# Side-chain requirements of an antibody interface with the exodeoxyribonuclease 7 small subunit

A surface that interleaves acidic and basic residues poses an awkward problem: a charge placed to complement one side chain may repel its neighbour. The largely helical site considered here, on the exodeoxyribonuclease 7 small subunit from Micrococcales, is such a surface. The binder is an antibody Fv, numbered sequentially along each chain.

Target sequence: MTPTSPDTDPAADTTAAGVTPAEETDPLPADIAELSYEAARDQLVEVVRRLESGQGGLEDSIGLWERGEMLARRCQQWLDGARERLDDAVAARRSGD

Starting design: VH: QVQLVQSGAEVKKPGSSVKVSCKASGGSVRYHTVHWVRQAPGQGLEWMGEILYFGNLADYNQRFKGRVTITADESTSTAYMELSSLRSEDTAVYYCAREEYSKDVPKRFIWGQGTLVTVSS VL: DIVMTQTPLSLSVTPGQPASISCRSSQSLVDIDGVTYLHWYLQKPGQSPQLLIYEVSKRFSGVPDRFSGSGSGTDFTLKISRVEAEDVGVYYCMQNLGGTLTFGQGTKLEIK

Predicted starting complex, target first:
């Protein structure tokens, strides 16, 4: 249902396939969205190990790669959140009293 | 809370095979890896192999090469370990274990209750 | 193949006294991400193994602070500052670098 699905964001999706900042319209699956940084990273390492092993066929490899991409996005969410908290703390110190 | 429930104890003769099941209750299993670990009486823990449900991608301890087959069925949330050409030394409790990840608790294993397999003539 | 060697294999301790268990791996357990994949488990009689310490020194939720882990590279130690009766069982170090699991031989802890 590719080009006949107007319910998807029609213009933005093709160029945004390579991860951008977290978007409200592109949520992670529930089993990834709640992972800690360490859990997401550990699962990503496992996906990479499986991909490097050469097990499975092309379709399995594509599925694992897509899973890895989502795990990488989760890791990035954590890093962005940590940066935001640091920026807020710095701003609070600068405002003084 | 995911539980791993294993099939019941078995008594087998030398030369036969055993197939132990491990069913996950609750949650998706698709991207989880299940490990199989055994423990002979009075002995330590010995890793046998693992399987990822997605794609049925298995990996084995070389010490068991040729005798162990690990499979998984996502539709029933059940993993299986089959050990063939049984010897008396294969008498052990067989465990399945799965890594769990959560927001509050980093990596841990959830363990099944164990399945005693006794190989005797 | 990573070989994990525990010493001692058996330990008999008076309640309230400390205990120390060593684990050596045949190769470094540090991955390129800087994480050391060394963990400690306790198997109480008749039970499945339960996690105590992960990634060398991190206590799992609910584990008393009398348990501590240390070490680096290939040499690791689990310490119990004051042994209690509930601590009896077999302690295992375990590595999971690269997706395989290897356990030490186990250290049986008993109360004198």
């Amino acid at each position: 249902m590719t080009p006949t699905s107007p319910d998807t964001d029609p213009a933005a999706d093709t160029t945004a396939a390579g991860v951008t900042p977290a978007e409200e319209t592109d949520p992670l699956p529930a089993d990834i969205a709640e992972l800690s940084y360490e859990a997401a990273r550990d699962q990503l390492v496992e996906v990479v190990r499986r991909l490097e092993s050469g097990q499975g066929g092309l379709e399995d490899s594509i599925g694992l790669w897509e899973r890895g991409e989502m795990l990488a996005r989760r890791c990035q969410q954590w890093l962005d959140g940590a940066r935001e908290r640091l920026d807020d703390a710095v701003a609070a110190r600068r405002s003084g009293d | 809370q995911v539980q791993l429930v294993q099939s019941g104890a078995e008594v087998k003769k030398p030369g036969s095979s055993v197939k132990v099941s491990c069913k996950a209750s609750g949650g998706s299993v698709r991207y989880h890896t299940v490990h199989w670990v055994r423990q002979a009486p009075g002995q330590g823990l010995e890793w046998m192999g693992e399987i990822l449900y997605f794609g049925n991608l298995a990996d084995y301890n070389q010490r068991f090469k040729g005798r162990v087959t690990i499979t998984a069925d996502e539709s029933t949330s059940t993993a299986y370990m089959e050990l063939s050409s049984l010897r008396s030394e294969d008498t052990a409790v067989y465990y399945c274990a799965r890594e769990e990840y959560s927001k509050d608790v980093p990596k841990r294993f959830i363990w099944g209750q164990g399945t005693l397999v006794t190989v005797s003539s | 193949d990573i070989v994990m060697t525990q010493t001692p294999l058996s330990l008999s301790v008076t309640p309230g006294q400390p205990a120390s268990i060593s684990c050596r791996s045949s190769q470094s357990l540090v991955d390129i991400d800087g994480v050391t994949y060394l963990h400690w488990y306790l198997q109480k009689p008749g039970q499945s193994p339960q996690l105590l310490i992960y990634e060398v020194s991190k206590r799992f939720s609910g584990v008393p602070d009398r348990f501590s882990g240390s070490g680096s590279g290939t040499d690791f130690t689990l310490k119990i500052s004051r042994v209690e009766a509930e601590d009896v069982g077999v302690y295992y170090c375990m590595q999971n670098l690269g997706g395989t699991l290897t356990f030490g031989q186990g250290t049986k802890l008993e109360i004198k």

All structures and effects on binding are computed rather than measured. Each trial makes a mutation in the incumbent, the best design so far, and is judged against it.

## 1. Light D33F

Light Asp33, in CDR-L1, packs against target Arg41 and forms a salt bridge with it, but also lies near the like-charged target Asp42. In the prediction, the D33F variant seems to bind more strongly than the incumbent, and it is carried forward. Phenylalanine rests against target Arg41 and Val45. Added nonpolar contact and relief from repulsion probably outweigh the lost salt bridge.

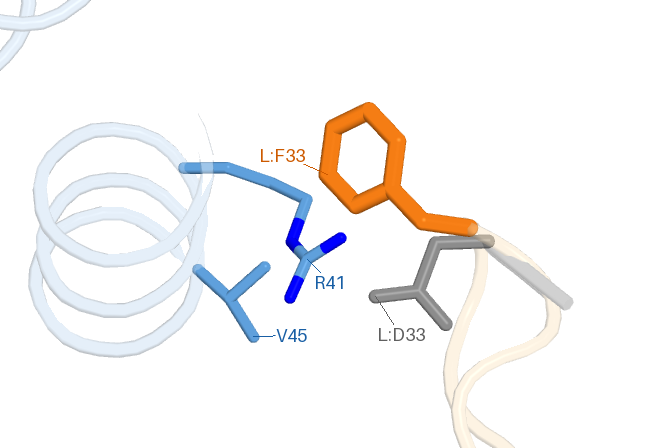
Light D33F with target Arg41 and Val45, showing the old side chain in gray, the new one in orange and target residues in blue. Dashes in these pictures mark polar contacts in a single prediction; the text goes by what most predictions agree on, which may be fewer bonds.

## 2. Light G98E

In the incumbent, light Gly98 of CDR-L3 only grazes target Arg49. The model suggests that G98E does not appreciably affect recognition, so glycine stays. Glutamate remains at the margin of the arginine and forms no salt bridge, suggesting that an opposite charge is of little use without suitable geometry.

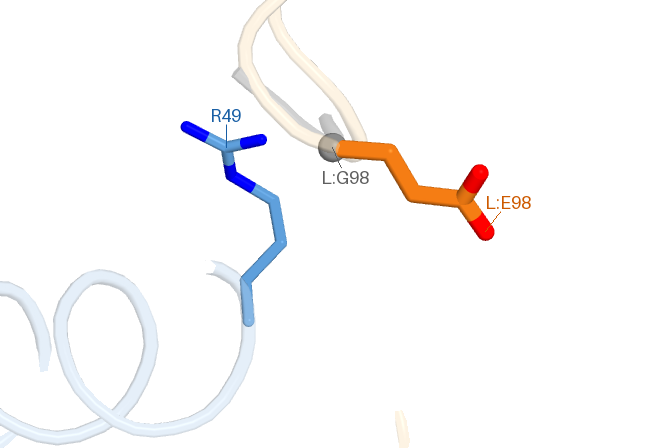
Light G98E beside target Arg49.

## 3. Heavy K103R

Heavy Lys103, in CDR-H3, makes glancing contact with target Glu34 and Ser36. K103R is expected to leave the stability of the complex essentially unchanged and is not retained. Arginine touches the same residues just as lightly, as might be anticipated for an exchange that preserves charge at the periphery.

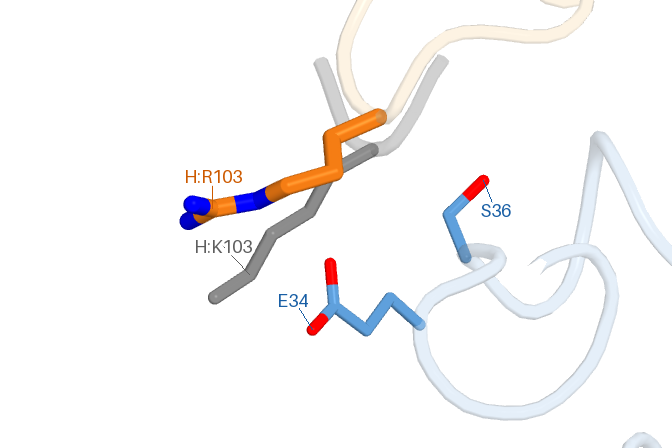
Heavy K103R near target Glu34 and Ser36.

## 4. Heavy L57T

Heavy Leu57, in CDR-H2, lies against Gln55 in a target loop. L57T registers a fall in predicted affinity, and leucine is kept. Threonine still packs against that glutamine and shows a backbone hydrogen bond to target Arg50, so the contacts do not explain the decline.

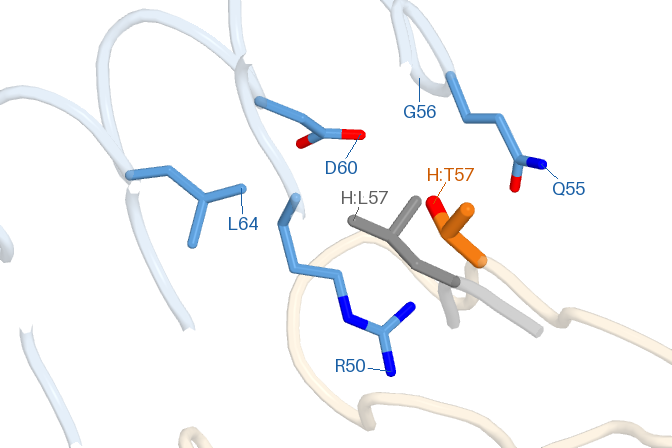
Heavy L57T with target residues including Arg50 and Gln55.

## 5. Heavy E50T

Heavy Glu50, in CDR-H2, forms salt bridges with target Arg49 and Arg50. According to the model, E50T likely diminishes binding, and the incumbent stands.

Threonine scarcely reaches target Arg50, which also loses its hydrogen bond to heavy Thr33. That arginine gains packing from heavy Leu57 and a salt bridge from heavy Asp59, while light Gly98 gains a backbone hydrogen bond to target Arg49. These adjustments apparently cannot replace a carboxylate that serves the adjacent arginines together.

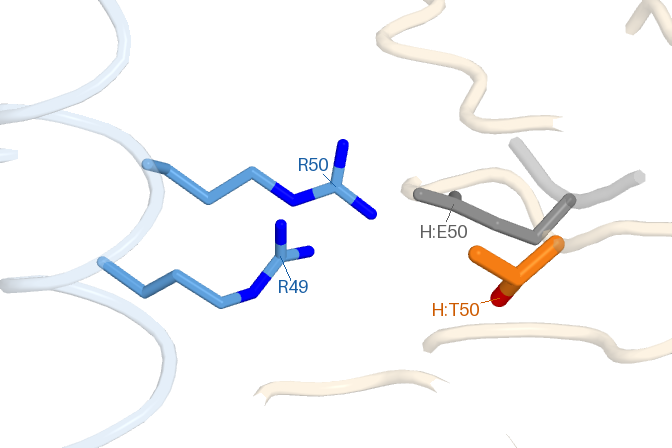
Heavy E50T with target Arg49 and Arg50.

## 6. Heavy Y31W

Heavy Tyr31, in CDR-H1, packs against target Arg67. The modelled Y31W variant appears to bind more strongly than the incumbent and succeeds it. Tryptophan has the same partner, so no new contact accounts for the gain. Its broader, electron-rich ring system may offer a better face to the positively charged arginine.

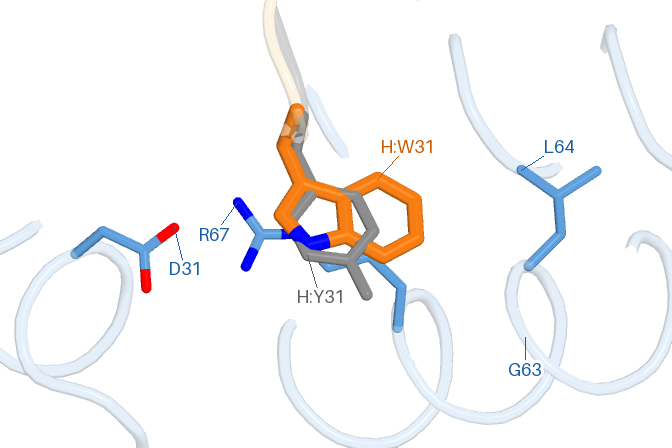
Heavy Y31W with target Asp31, Gly63, Leu64 and Arg67.

## 7. Heavy E50W

This mutation puts a large aromatic residue in place of heavy Glu50, the ionic partner of target Arg49 and Arg50. The model suggests that E50W hinders recognition, and it is set aside. Tryptophan packs against target Glu46, Arg49 and Arg50, and light Gly98 gains a backbone hydrogen bond to target Arg49. However, the salt bridges disappear, as does the hydrogen bond from heavy Thr33 to target Arg50. Packing seems a poor substitute for charge here.

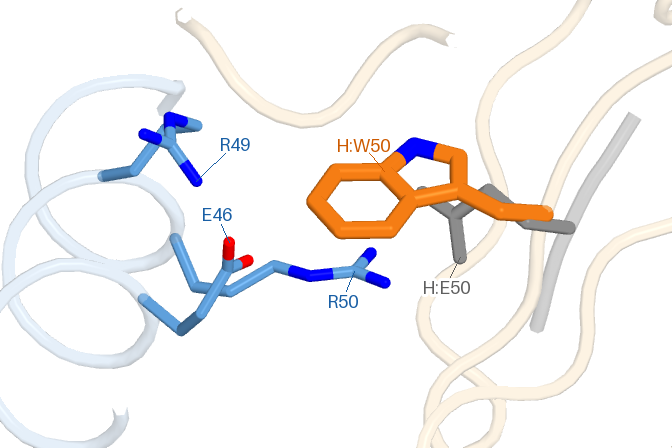
Heavy E50W with target Glu46, Arg49 and Arg50.

## 8. Heavy L52W

Heavy Leu52, in CDR-H2, rests against target Arg50. L52W is expected to weaken the complex greatly, so leucine remains. Tryptophan spreads across target Glu46, Val47, Arg50 and Leu64, while heavy Thr33 loses its hydrogen bond to target Arg50. The bulky ring may disturb the polar arrangement around that arginine, at a cost that wider contact does not repay.

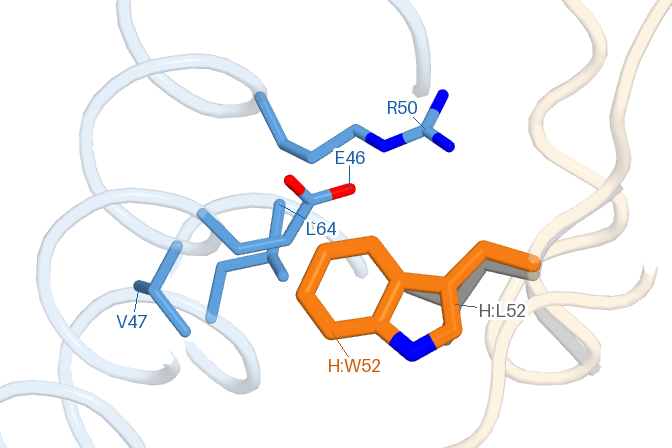
Heavy L52W among target Glu46, Val47, Arg50 and Leu64.

## 9. Light G98A

Here a methyl group is added to light Gly98, which lies at the fringe of target Arg49. Predicted affinity is flat for G98A, and the incumbent is unchanged. Alanine engages the arginine no more closely. Heavy Pro106 comes to rest against target Asp42, apparently to little effect.

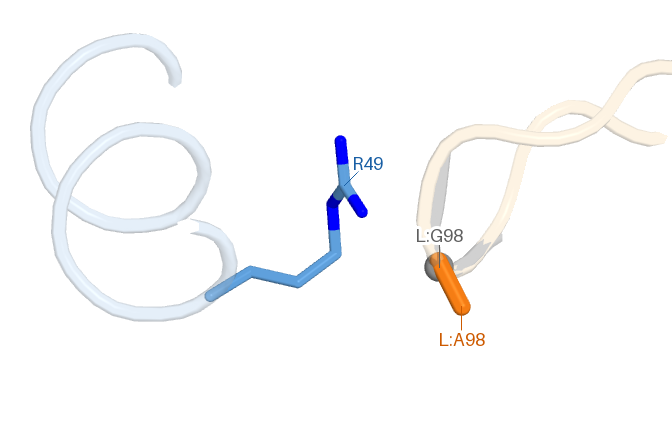
Light G98A beside target Arg49.

## 10. Light G99Y

Light Gly99, also in CDR-L3, brushes target Glu46 and Arg49. By the model's account, G99Y likely has little effect on binding, and it is not adopted. Tyrosine packs against target Arg49, but heavy Glu99 now sits near the like-charged target Glu46. The new packing and the repulsion may cancel, or each may simply be weak.

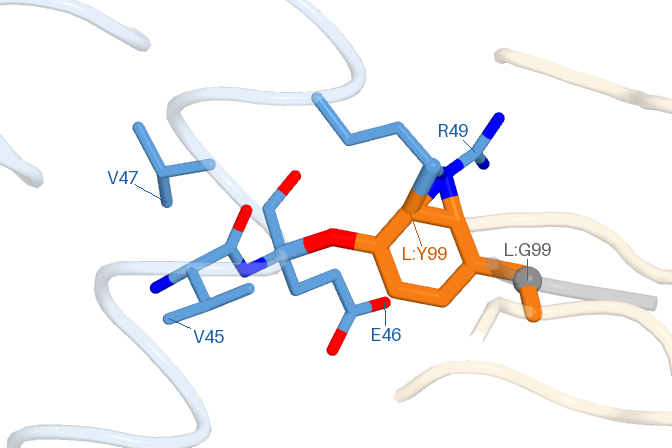
Light G99Y with target Val45, Glu46, Val47 and Arg49.

## 11. Light Y37K

Light Tyr37, in CDR-L1, forms a hydrogen bond with target Asp42. It seems from the calculation that the Y37K variant binds more strongly than the incumbent, and the mutation joins light D33F and heavy Y31W.

Lysine forms a salt bridge with target Asp42. In addition, light Ile32 now packs against target Val45, and light Glu55 pairs with target Arg41. A positive charge plausibly suits the aspartate better than a neutral hydroxyl, although the neighbouring contacts may contribute.

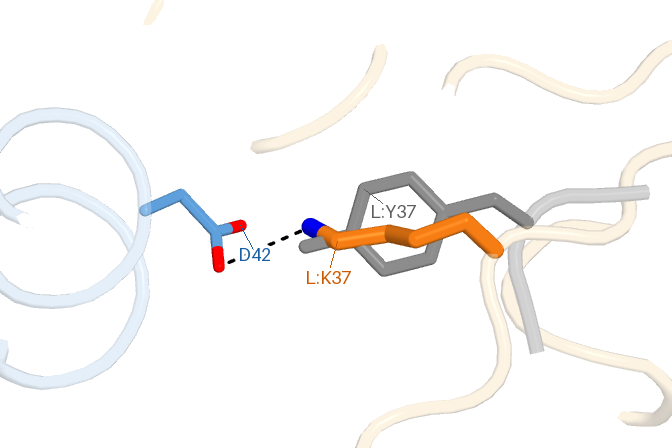
Light Y37K beside target Asp42.

## 12. Heavy W31L

Heavy Trp31, which lies against target Arg67, is exchanged for a smaller, aliphatic residue. The model suggests that W31L severely hinders recognition, and tryptophan is kept. The variant cannot be placed reliably, so no new contacts can be described. Taken with the tyrosine comparison, the result suggests that a broad aromatic face matters more here than hydrophobicity alone.

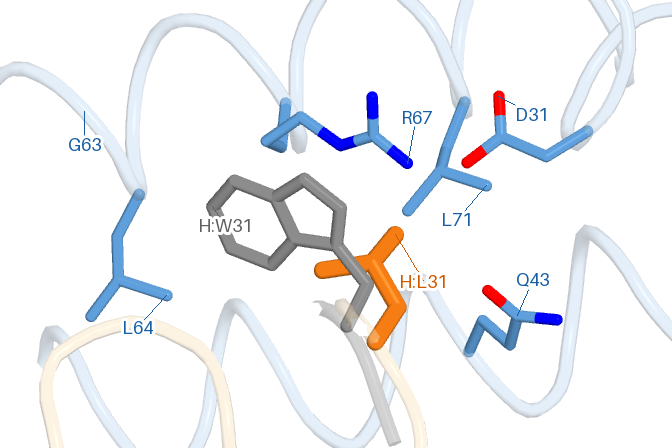
Heavy W31L with target residues including Gly63, Leu64 and Arg67.

## 13. Heavy F54I

Heavy Phe54, in CDR-H2, covers Asp60, Gly63 and Leu64 on a target helix. F54I is expected to weaken the complex substantially and is discarded. Isoleucine retains only a faint contact with target Asp60, although heavy Trp31 now reaches target Gly63. A flat ring can probably lie close to the helix where glycine leaves room, in a way that a shorter, branched side chain cannot.

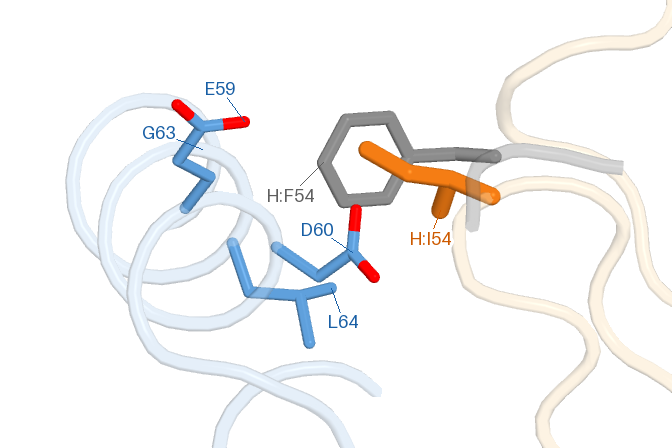
Heavy F54I with target Glu59, Asp60, Gly63 and Leu64.

## 14. Light V35I

Light Val35, in CDR-L1, sits against target Arg41. Computed affinity stays level with V35I, so valine remains. Isoleucine makes the same contact, and its extra carbon apparently finds nothing further to engage.

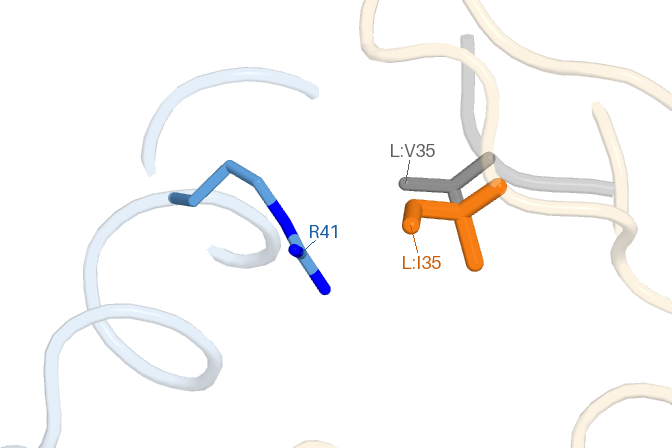
Light V35I beside target Arg41.

## 15. Light K37R

Light Lys37 holds a salt bridge with target Asp42. Judging from the model, K37R likely makes little difference to binding, and lysine is retained. Arginine preserves the bridge and adds packing against the aspartate, but also approaches the positively charged target Arg41. The shared charge is probably what matters, with the added packing perhaps offset by repulsion.

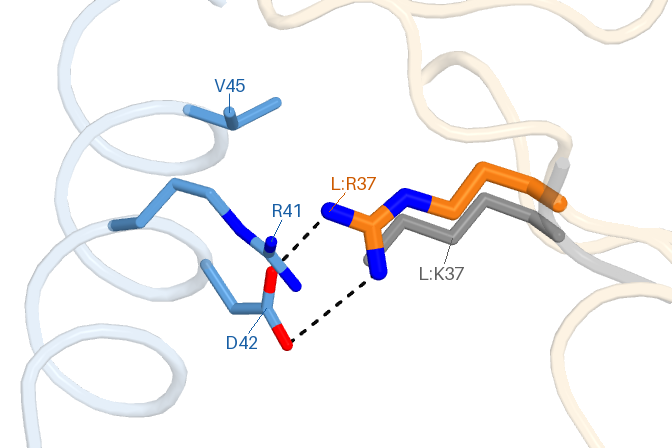
Light K37R with target Arg41, Asp42 and Val45.

## 16. Heavy K103Q

This mutation removes the charge of heavy Lys103, which now skims only target Ser36. The K103Q variant appears, as modelled, to bind about as strongly as the incumbent and is not carried forward. Glutamine touches the serine equally lightly. Since lysine, arginine and glutamine fare alike, this side chain probably contributes little.

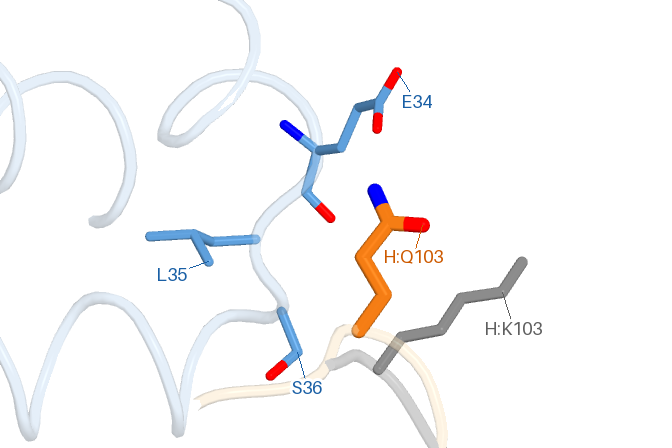
Heavy K103Q near target Glu34, Leu35 and Ser36.

## 17. Heavy E50Y

Heavy Glu50, still bridging target Arg49 and Arg50, is replaced by a ring bearing a hydroxyl. The model suggests that E50Y impairs recognition, so glutamate stays. Tyrosine forms a hydrogen bond with target Arg49 and packs against target Arg50, while light Gly98 gains a backbone hydrogen bond to the former. Heavy Thr33 keeps its hydrogen bond this time, which points to the missing negative charge as the common liability of threonine, tryptophan and tyrosine.

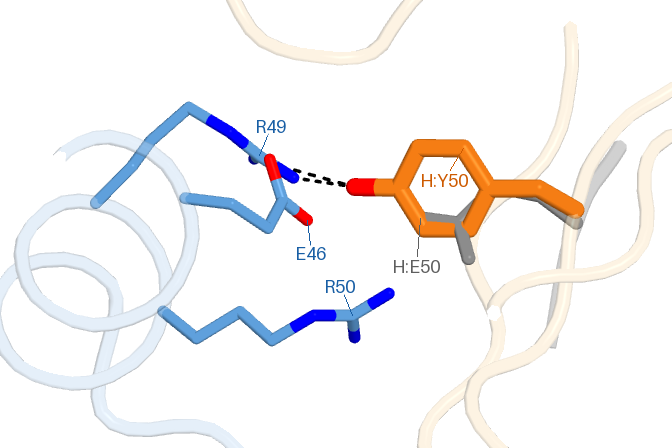
Heavy E50Y with target Glu46, Arg49 and Arg50.

## The resulting design and the preferences of the site

The best design combines light D33F, heavy Y31W and light Y37K. It is predicted to bind far better than the starting design, and its interface is modelled with moderate confidence.

Final design: VH: QVQLVQSGAEVKKPGSSVKVSCKASGGSVRWHTVHWVRQAPGQGLEWMGEILYFGNLADYNQRFKGRVTITADESTSTAYMELSSLRSEDTAVYYCAREEYSKDVPKRFIWGQGTLVTVSS VL: DIVMTQTPLSLSVTPGQPASISCRSSQSLVDIFGVTKLHWYLQKPGQSPQLLIYEVSKRFSGVPDRFSGSGSGTDFTLKISRVEAEDVGVYYCMQNLGGTLTFGQGTKLEIK

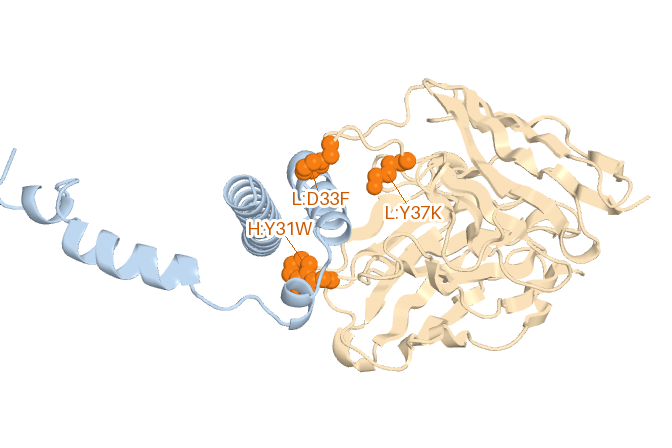
The whole final complex, with the target in pale blue, the binder in pale orange and the side chains that differ from the start as orange spheres.

On the heavy chain, the predictions favor a broad aromatic residue at position 31 against target Arg67, and phenylalanine at 54 over target Asp60, Gly63 and Leu64. They also favor glutamate at 50, paired with target Arg49 and Arg50, and leucines at 52 and 57. On the light chain, they favor a nonpolar ring at 33 against target Arg41 and Val45, and lysine or arginine at 37 opposite target Asp42.

Light positions 35, 98 and 99 and heavy position 103 appear indifferent to the substitutions tried. The changes that the predictions disfavor lie in the heavy chain: neutralizing position 50, placing threonine at 57 and, most of all, enlarging 52 to tryptophan or giving up the ring at 31 or 54.